Minibinder replacements against a Verrucomicrobiae gamma-glutamylcyclotransferase family protein

An arginine on a helix of the target, a gamma-glutamylcyclotransferase family protein from Verrucomicrobiae, offered a binder both a charged tip and a long stem to lean on. An 84-residue minibinder was modelled against the surrounding site, and each mutant was built from and compared with the current lead, the best design up to that point. All structures and outcomes here were model predictions, and none came from experiment.

Target sequence: MPSQVRILFLPPFFFYPPPMGDAPRERVFVYGTLKRGFCNHTLLDEAEFIGEATTEDQFGFYLGADDYAPEVEEIPYLYRHPRVTDEAMSVHGEVWEISPTMLRQLDRLEGHPDWYRRESIQVQINSEAPMEVQAYLRPGSPPDAYRPIEGGCF

Starting binder: MEYTTPDGDILTAEWEGDTLYLAVEDPDGNRREAEVREDDLPFRSKPMSSARGLSADQVEVLRLLGDFPDEIADRAIASKEAAQ

Computed backbone of the complex, before any changes:
Amino acid sequence: MPSQVRILFLPPFFFYPPPMGDAPRERVFVYGTLKRGFCNHTLLDEAEFIGEATTEDQFGFYLGADDYAPEVEEIPYLYRHPRVTDEAMSVHGEVWEISPTMLRQLDRLEGHPDWYRRESIQVQINSEAPMEVQAYLRPGSPPDAYRPIEGGCF
Amino acid sequence: MEYTTPDGDILTAEWEGDTLYLAVEDPDGNRREAEVREDDLPFRSKPMSSARGLSADQVEVLRLLGDFPDEIADRAIASKEAAQ
């Protein structure tokens, strides 16, 4: 482009080939089976616990049957928007700081980007300034059979 | 298949029948291995997360696959069909 064409501060690429080094560590907000004391937490054994947190925004948060273990406890699902008949709520969970390797492990566990889609959200720990973290959200709308988790804590 | 990371780790992924065998060897020669049947592999549209939890084999496969870029891990999983 000519040098006099005004280009917005958002260039087409922030990244050229990755730098010779590791991708940055990420913080992830977990609200279900990855929390301490739950069945999949072992994937976070080498992660750093940052704190218990509550989402700044409000979401749809639902308990629904697990296709792979329908006879066991239902599991939680997080949606950007609740069903129109339901109220949105703040969600309680945990923030963990993880390596890029662990992020890839979680992405596979959660079926990102098809079953869950990992998105940036804002959470607060102990009423401190909000921080931006990654979280796994179900796309679309909650099925009618899913039941709201009143209080936002699984 | 075989892939070497920029840090010198070597991934080997091979299918024998319906079982995927993974190995990662670091530059010092330490080797980690895992195997999993195809029916127990994670698929992008089918979550592994459940109230029942993961088996030890599933955990180790997830850990080994996480050592690779997503494209390489996806090719390792998909390579069974390419080998037919």

The first mutant was R52K/D70T. Binder R52 had rested on target A69 and formed a salt bridge with E71, while binder D70 had touched target R104, made a backbone hydrogen bond to R108 and sat near the like charge of D107. The variant showed improved predicted binding and became the current lead. K52 kept only the A69 contact, and T70 grazed the two arginines. Relief of repulsion from D107 may have outweighed the lost bonds, though neither replacement was tested alone.

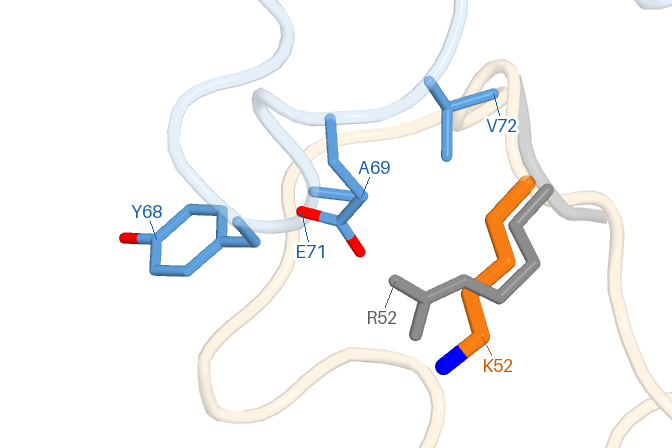
R52K near target A69 and E71, with the old side chain gray, the new one orange and target residues blue. Dashes in these pictures mark polar contacts in a single prediction; the text counts only contacts that most of the models share.

In S49P/R63K/T70D, loop residue S49 had hydrogen-bonded to target E110, and T70, in the second helix, had made only light contact. Binder R63, in the first helix, had bonded to target T42, D45 and Q105. In silico, these replacements lowered affinity. Binder D70 gained a salt bridge to target R108, but P49 made only glancing contacts and K63 merely lay against Q105. The lost polar bonds probably cost more than the bridge returned.

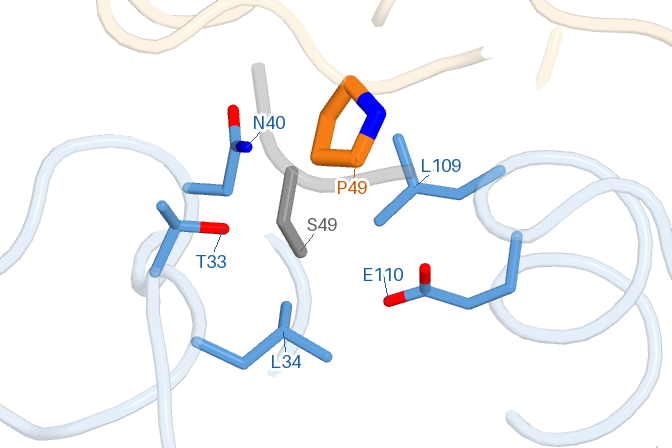
S49P near target T33, N40, L109 and E110.

G66Y/A73I changed a first-helix glycine whose backbone had bonded to target R104, and a second-helix alanine that had brushed target R108. The pair was worth a look because it severely impaired predicted binding. The model could not place the binder reliably, perhaps because one or both larger side chains lacked room.

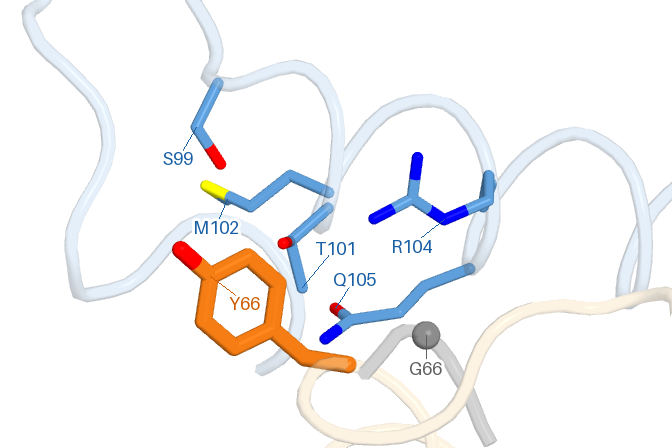
G66Y laid onto the earlier pose, near target T101, R104 and Q105.

F43L/G66Y combined the same glycine replacement with a change at loop residue F43, which had leaned on target R108. From what the model said, this likely diminished binding greatly. Again no dependable pose emerged, which cast suspicion on the shared tyrosine without isolating it.

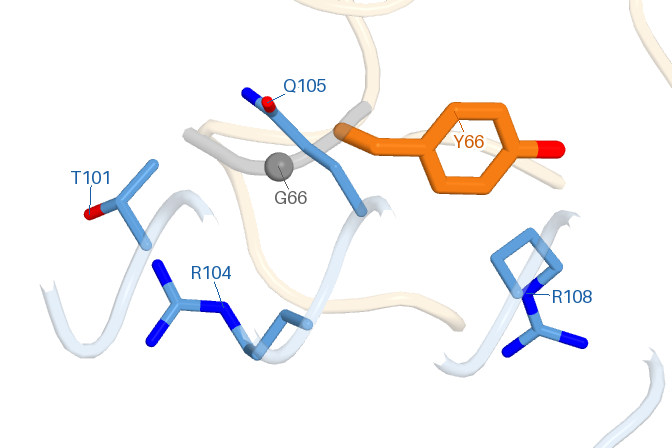
G66Y with target T101, R104, Q105 and R108.

L62F/D67E altered the first helix, where L62 had nestled against target L43, R108 and L109, and binder D67 had skimmed target T101. The modelled grip loosened sharply. F62 touched target L43 and Q105 but no longer R108 or L109, and binder E67 had no steady partner. Binder L54 also lost target L109, suggesting that the ring fitted this hydrophobic patch poorly.

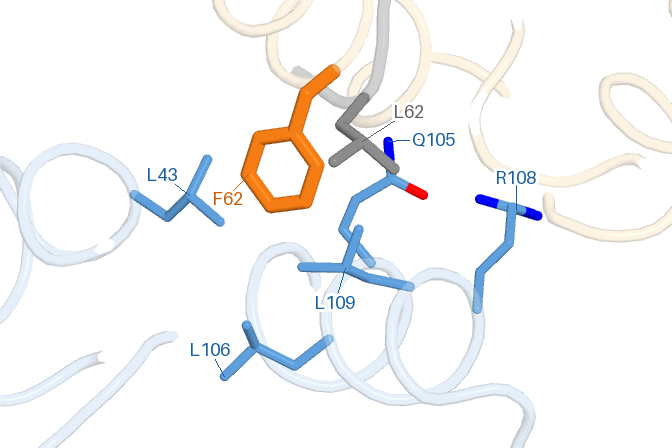
L62F among target L43, Q105, R108 and L109.

G53K/L54Y lay in the binder's long loop. G53 had lightly touched target C39 and N40, while L54 had packed against target L109 and bonded through its backbone to N40. The variant showed much reduced predicted binding. The pose shifted, K53 found no lasting contact, and Y54 lay on N40 and L109 without the backbone bond. Added bulk may have displaced the loop.

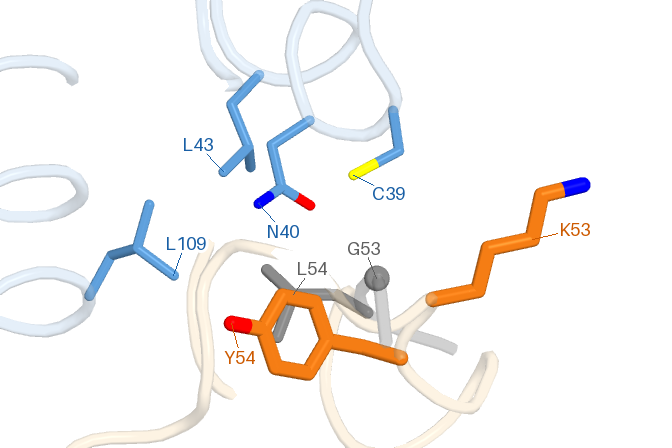
G53K/L54Y near target C39, N40, L43 and L109.

F43R/M48R/F68Y replaced three loop residues. Binder M48 had shared a backbone hydrogen bond with target L109 and packed against L109, E110 and Y116. Binder F43 had rested on target R108, and F68 had grazed target R104. In silico, affinity stayed about the same, and the current lead was kept. In a shifted pose, binder R48 bonded to and lay against target Y68, the binder's own Y68 made a backbone bond to R104, and R43 made little contact. The new interactions may have offset those lost.

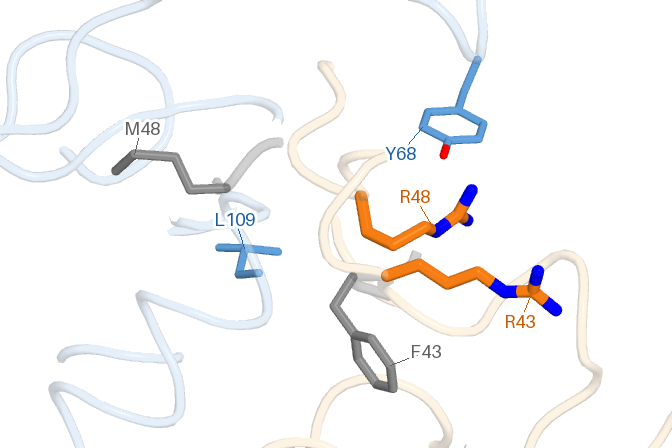
F43R/M48R near target Y68 and L109, with the old binder laid onto the new pose.

In E35R/S49P/S50L, strand residue E35 had lacked a steady contact, while the loop serines had hydrogen-bonded to target E110 and D66, respectively. This mutant merited a look because it left predicted binding about level, and it was not carried forward. Binder P49 met target Y68, while L50 packed against target I75 and L109 and made backbone bonds to N40 and D66. Binder R35 remained unengaged. Nonpolar packing plausibly made up for the missing hydroxyls.

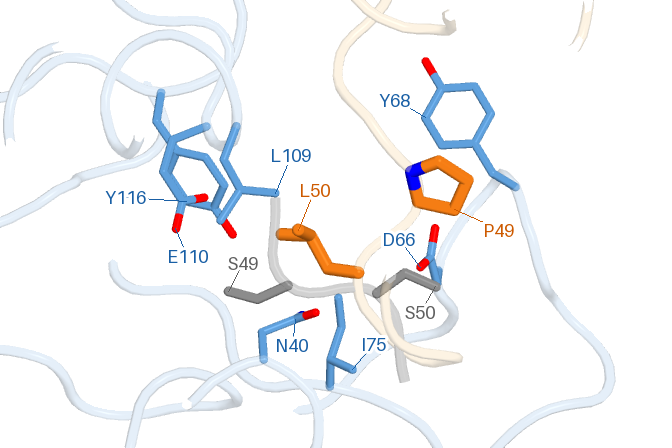
S49P/S50L among target N40, D66, Y68, I75 and L109.

S45D/M48F/L65F came next. In the loop, S45 had made a backbone bond to target Y68 and M48 had lain along target L109, E110 and Y116. In the first helix, L65 had rested on target R108. By the model's account, binding likely fell steeply. No trustworthy pose was found, so the contacts could not identify the cause.

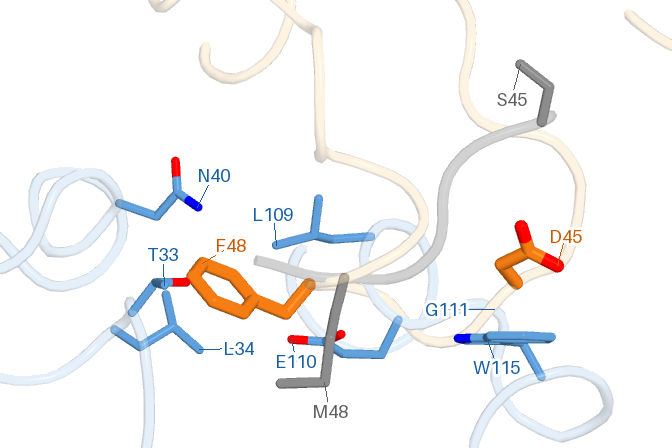
S45D/M48F laid onto the earlier pose, near target L109, E110 and W115.

R63K/F68I changed the arginine that had bonded to target T42, D45 and Q105, and the loop phenylalanine that had brushed target R104. The predicted grip loosened. I68 still brushed R104, but K63 retained only a faint touch on Q105. Lysine, shorter and with fewer hydrogen-bond donors, apparently could not reproduce the arginine's network in either mutant that carried it.

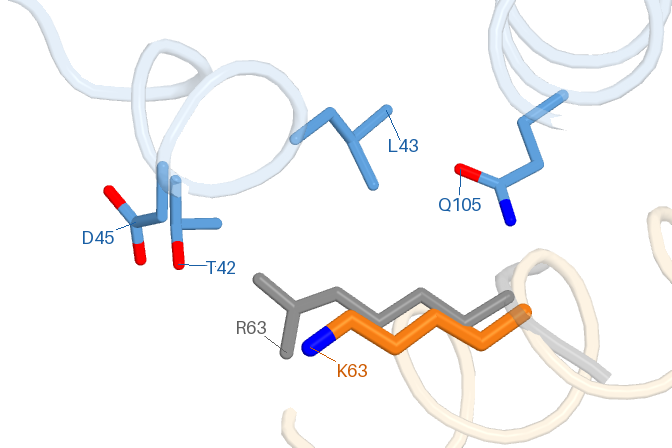
R63K near target T42, D45 and Q105.

M48R/F68R put arginines in place of the methionine beside target L109 and the phenylalanine near target R104. The variant showed greatly reduced predicted binding and had no reliable pose. Since M48R had been tolerated in another combination, repulsion between binder R68 and target R104 was a plausible contributor.

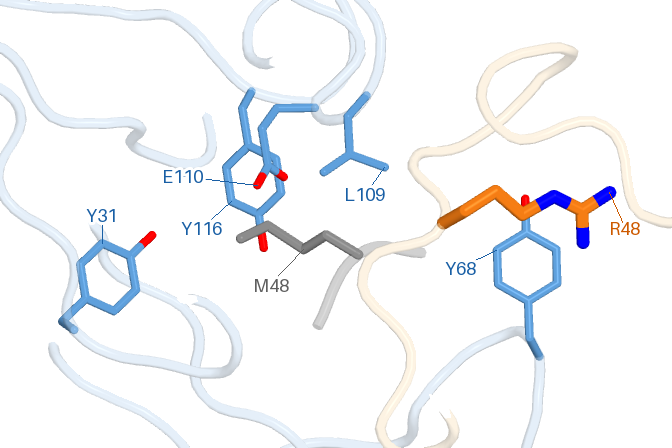
M48R near target Y68, L109, E110 and Y116.

In P47L/R63M/L65T, the loop proline had sat against target Y68 and W115. Binder R63 had held its polar network, and L65 had packed against target R108. In silico, affinity dropped heavily, and the binder's placement became uncertain. Methionine could not form the arginine's salt bridge, though lost loop rigidity or helix packing might also have mattered.

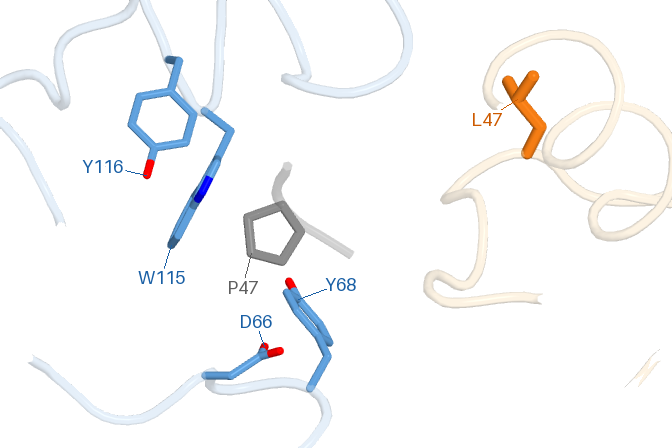
P47L laid onto the earlier pose, near target Y68, W115 and Y116.

L62E/G66Q replaced the first-helix leucine on target L43, R108 and L109, and the glycine bonded to target R104. It was notable for badly impairing predicted binding, with no credible pose. A charge on the hydrophobic patch, crowding at the glycine position, or both could have been responsible.

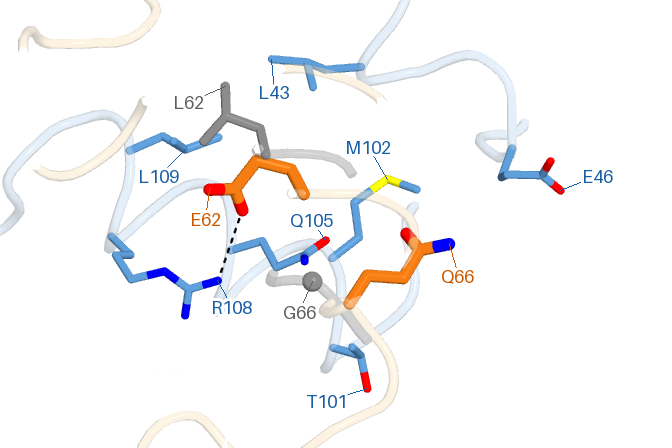
L62E/G66Q near target L43, Q105, R108 and L109.

F43A/D67E changed the loop phenylalanine on target R108 and the helix aspartate that had skimmed target T101. According to the model, this likely enhanced binding, and the mutant became the current lead. A43 just reached target G111, E67 lightly touched target T101 and R104, and binder L54 regained packing on target L43. Removing the ring may have let the loop settle, but the credit could not be divided.

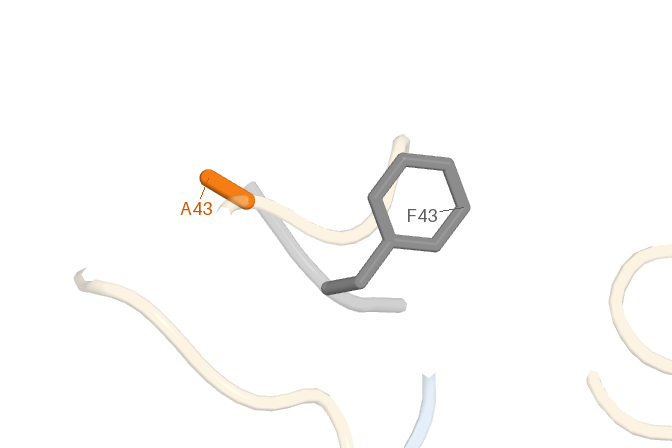
F43A, with the old binder laid onto the new pose.

E35S/V36N/R75E altered two strand residues and one in the second helix, none in steady contact with the target. The computed grip tightened, making this the current lead. The new residues had no steady contacts either, although binder S50 gained packing on target Y68. The contacts did little to explain the improvement.

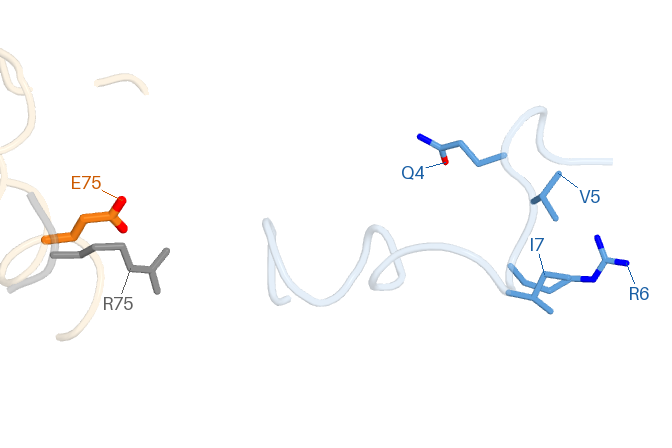
R75E with target Q4, V5, R6 and I7.

S50R/L54F returned to the long loop. S50 had bonded to target N40 and D66 and touched Y68, while binder L54 had packed against target L43 and L109. The variant showed far weaker predicted binding. R50 gained a salt bridge to target E110 and F54 kept both leucine contacts, but binder M48 and S49 lost their backbone bonds to target L109. The larger residues may have pried that stretch away.

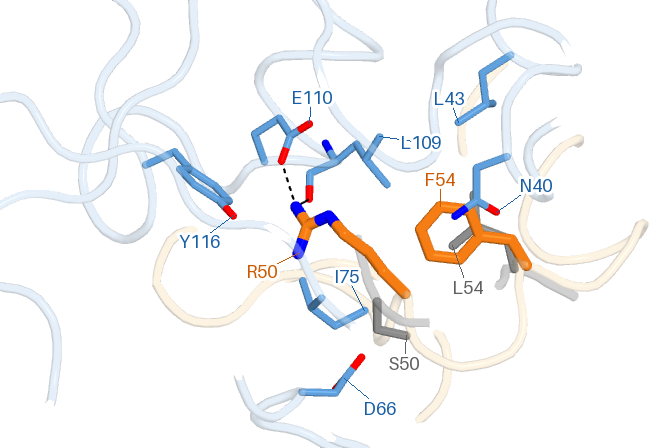
S50R/L54F among target N40, L43, D66, L109 and E110.

In Y3E/F68R/T70S, strand residue Y3 had lacked a steady target contact, while F68 and T70 had made backbone bonds to target R104 and R108, respectively. In silico, affinity fell markedly. None of the new residues held a contact, and binder R63 lost target Q105. As with the earlier F68R mutant, a positive charge near the target's arginines was a possible cause.

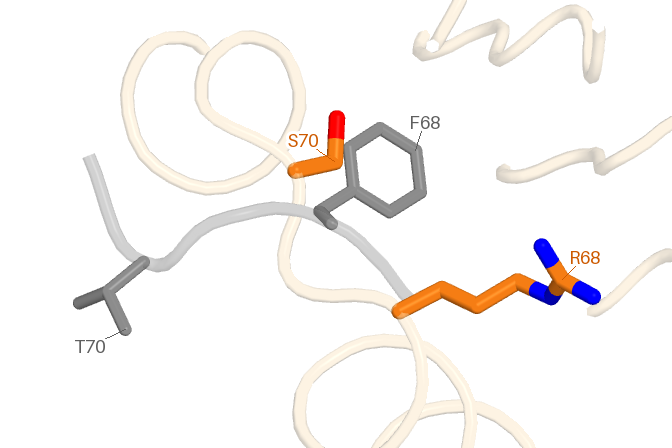
F68R/T70S, with the old binder laid onto the new pose.

E67D/T70S trimmed two helix residues. E67 had grazed target T101 and R104, and the backbone of binder T70 had bonded to target R108. The pair deserved a look because such small changes impaired predicted binding. S70 kept the bond, while D67 touched only T101. Shorter reach or weaker helix formation might have contributed, but the contacts gave no firm explanation.

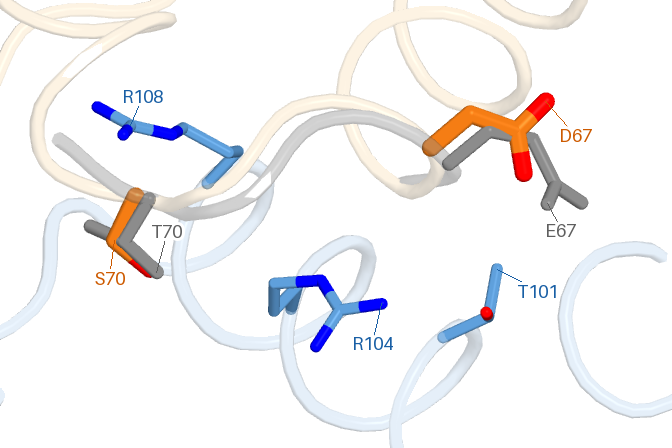
E67D/T70S near target T101, R104 and R108.

The best design overall combined R52K/D70T, F43A/D67E and E35S/V36N/R75E. It was predicted to bind far better than the starting binder, through a confidently modelled interface.

Final binder: MEYTTPDGDILTAEWEGDTLYLAVEDPDGNRREASNREDDLPARSKPMSSAKGLSADQVEVLRLLGEFPTEIADEAIASKEAAQ

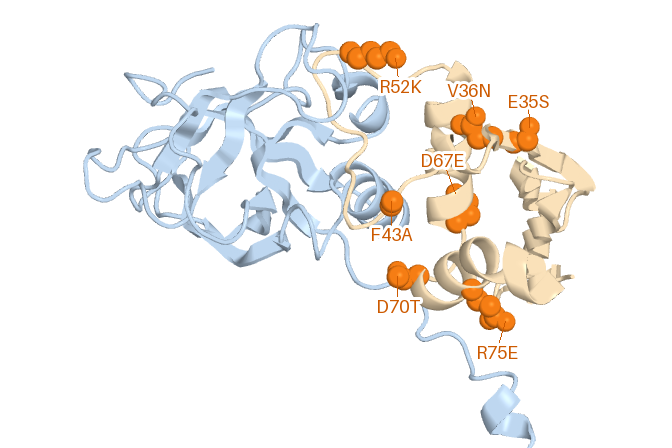
The final complex, with the target pale blue, the binder pale orange and side chains that differ from the start as orange spheres.

The predictions favored a binder whose long loop followed the target closely, with P47 on target W115, the backbones of M48 and S49 bonded to target L109, and S50 and A51 bonded to target D66. They favored leucines at binder positions 54 and 62 over the patch around target L43 and L109, arginine at binder position 63 for target T42, D45 and Q105, and glycine at binder position 66 beside target R104. Target R108 was held by packing from binder P42, L62 and L65, a backbone bond from T70 and a salt bridge from D74. Alanine at binder position 43, lysine at 52, glutamate at 67 and a neutral threonine at 70 all belonged to favored combinations.

The predictions disfavored mutants with aromatic rings at binder position 54 or 62, an acid at 62, a large side chain at 66, arginine at 68, or a replacement for R63 or L65. Because every mutant carried several replacements, these preferences were inferences. An added salt bridge did not secure better predicted binding when existing hydrogen bonds or leucine packing were lost alongside it.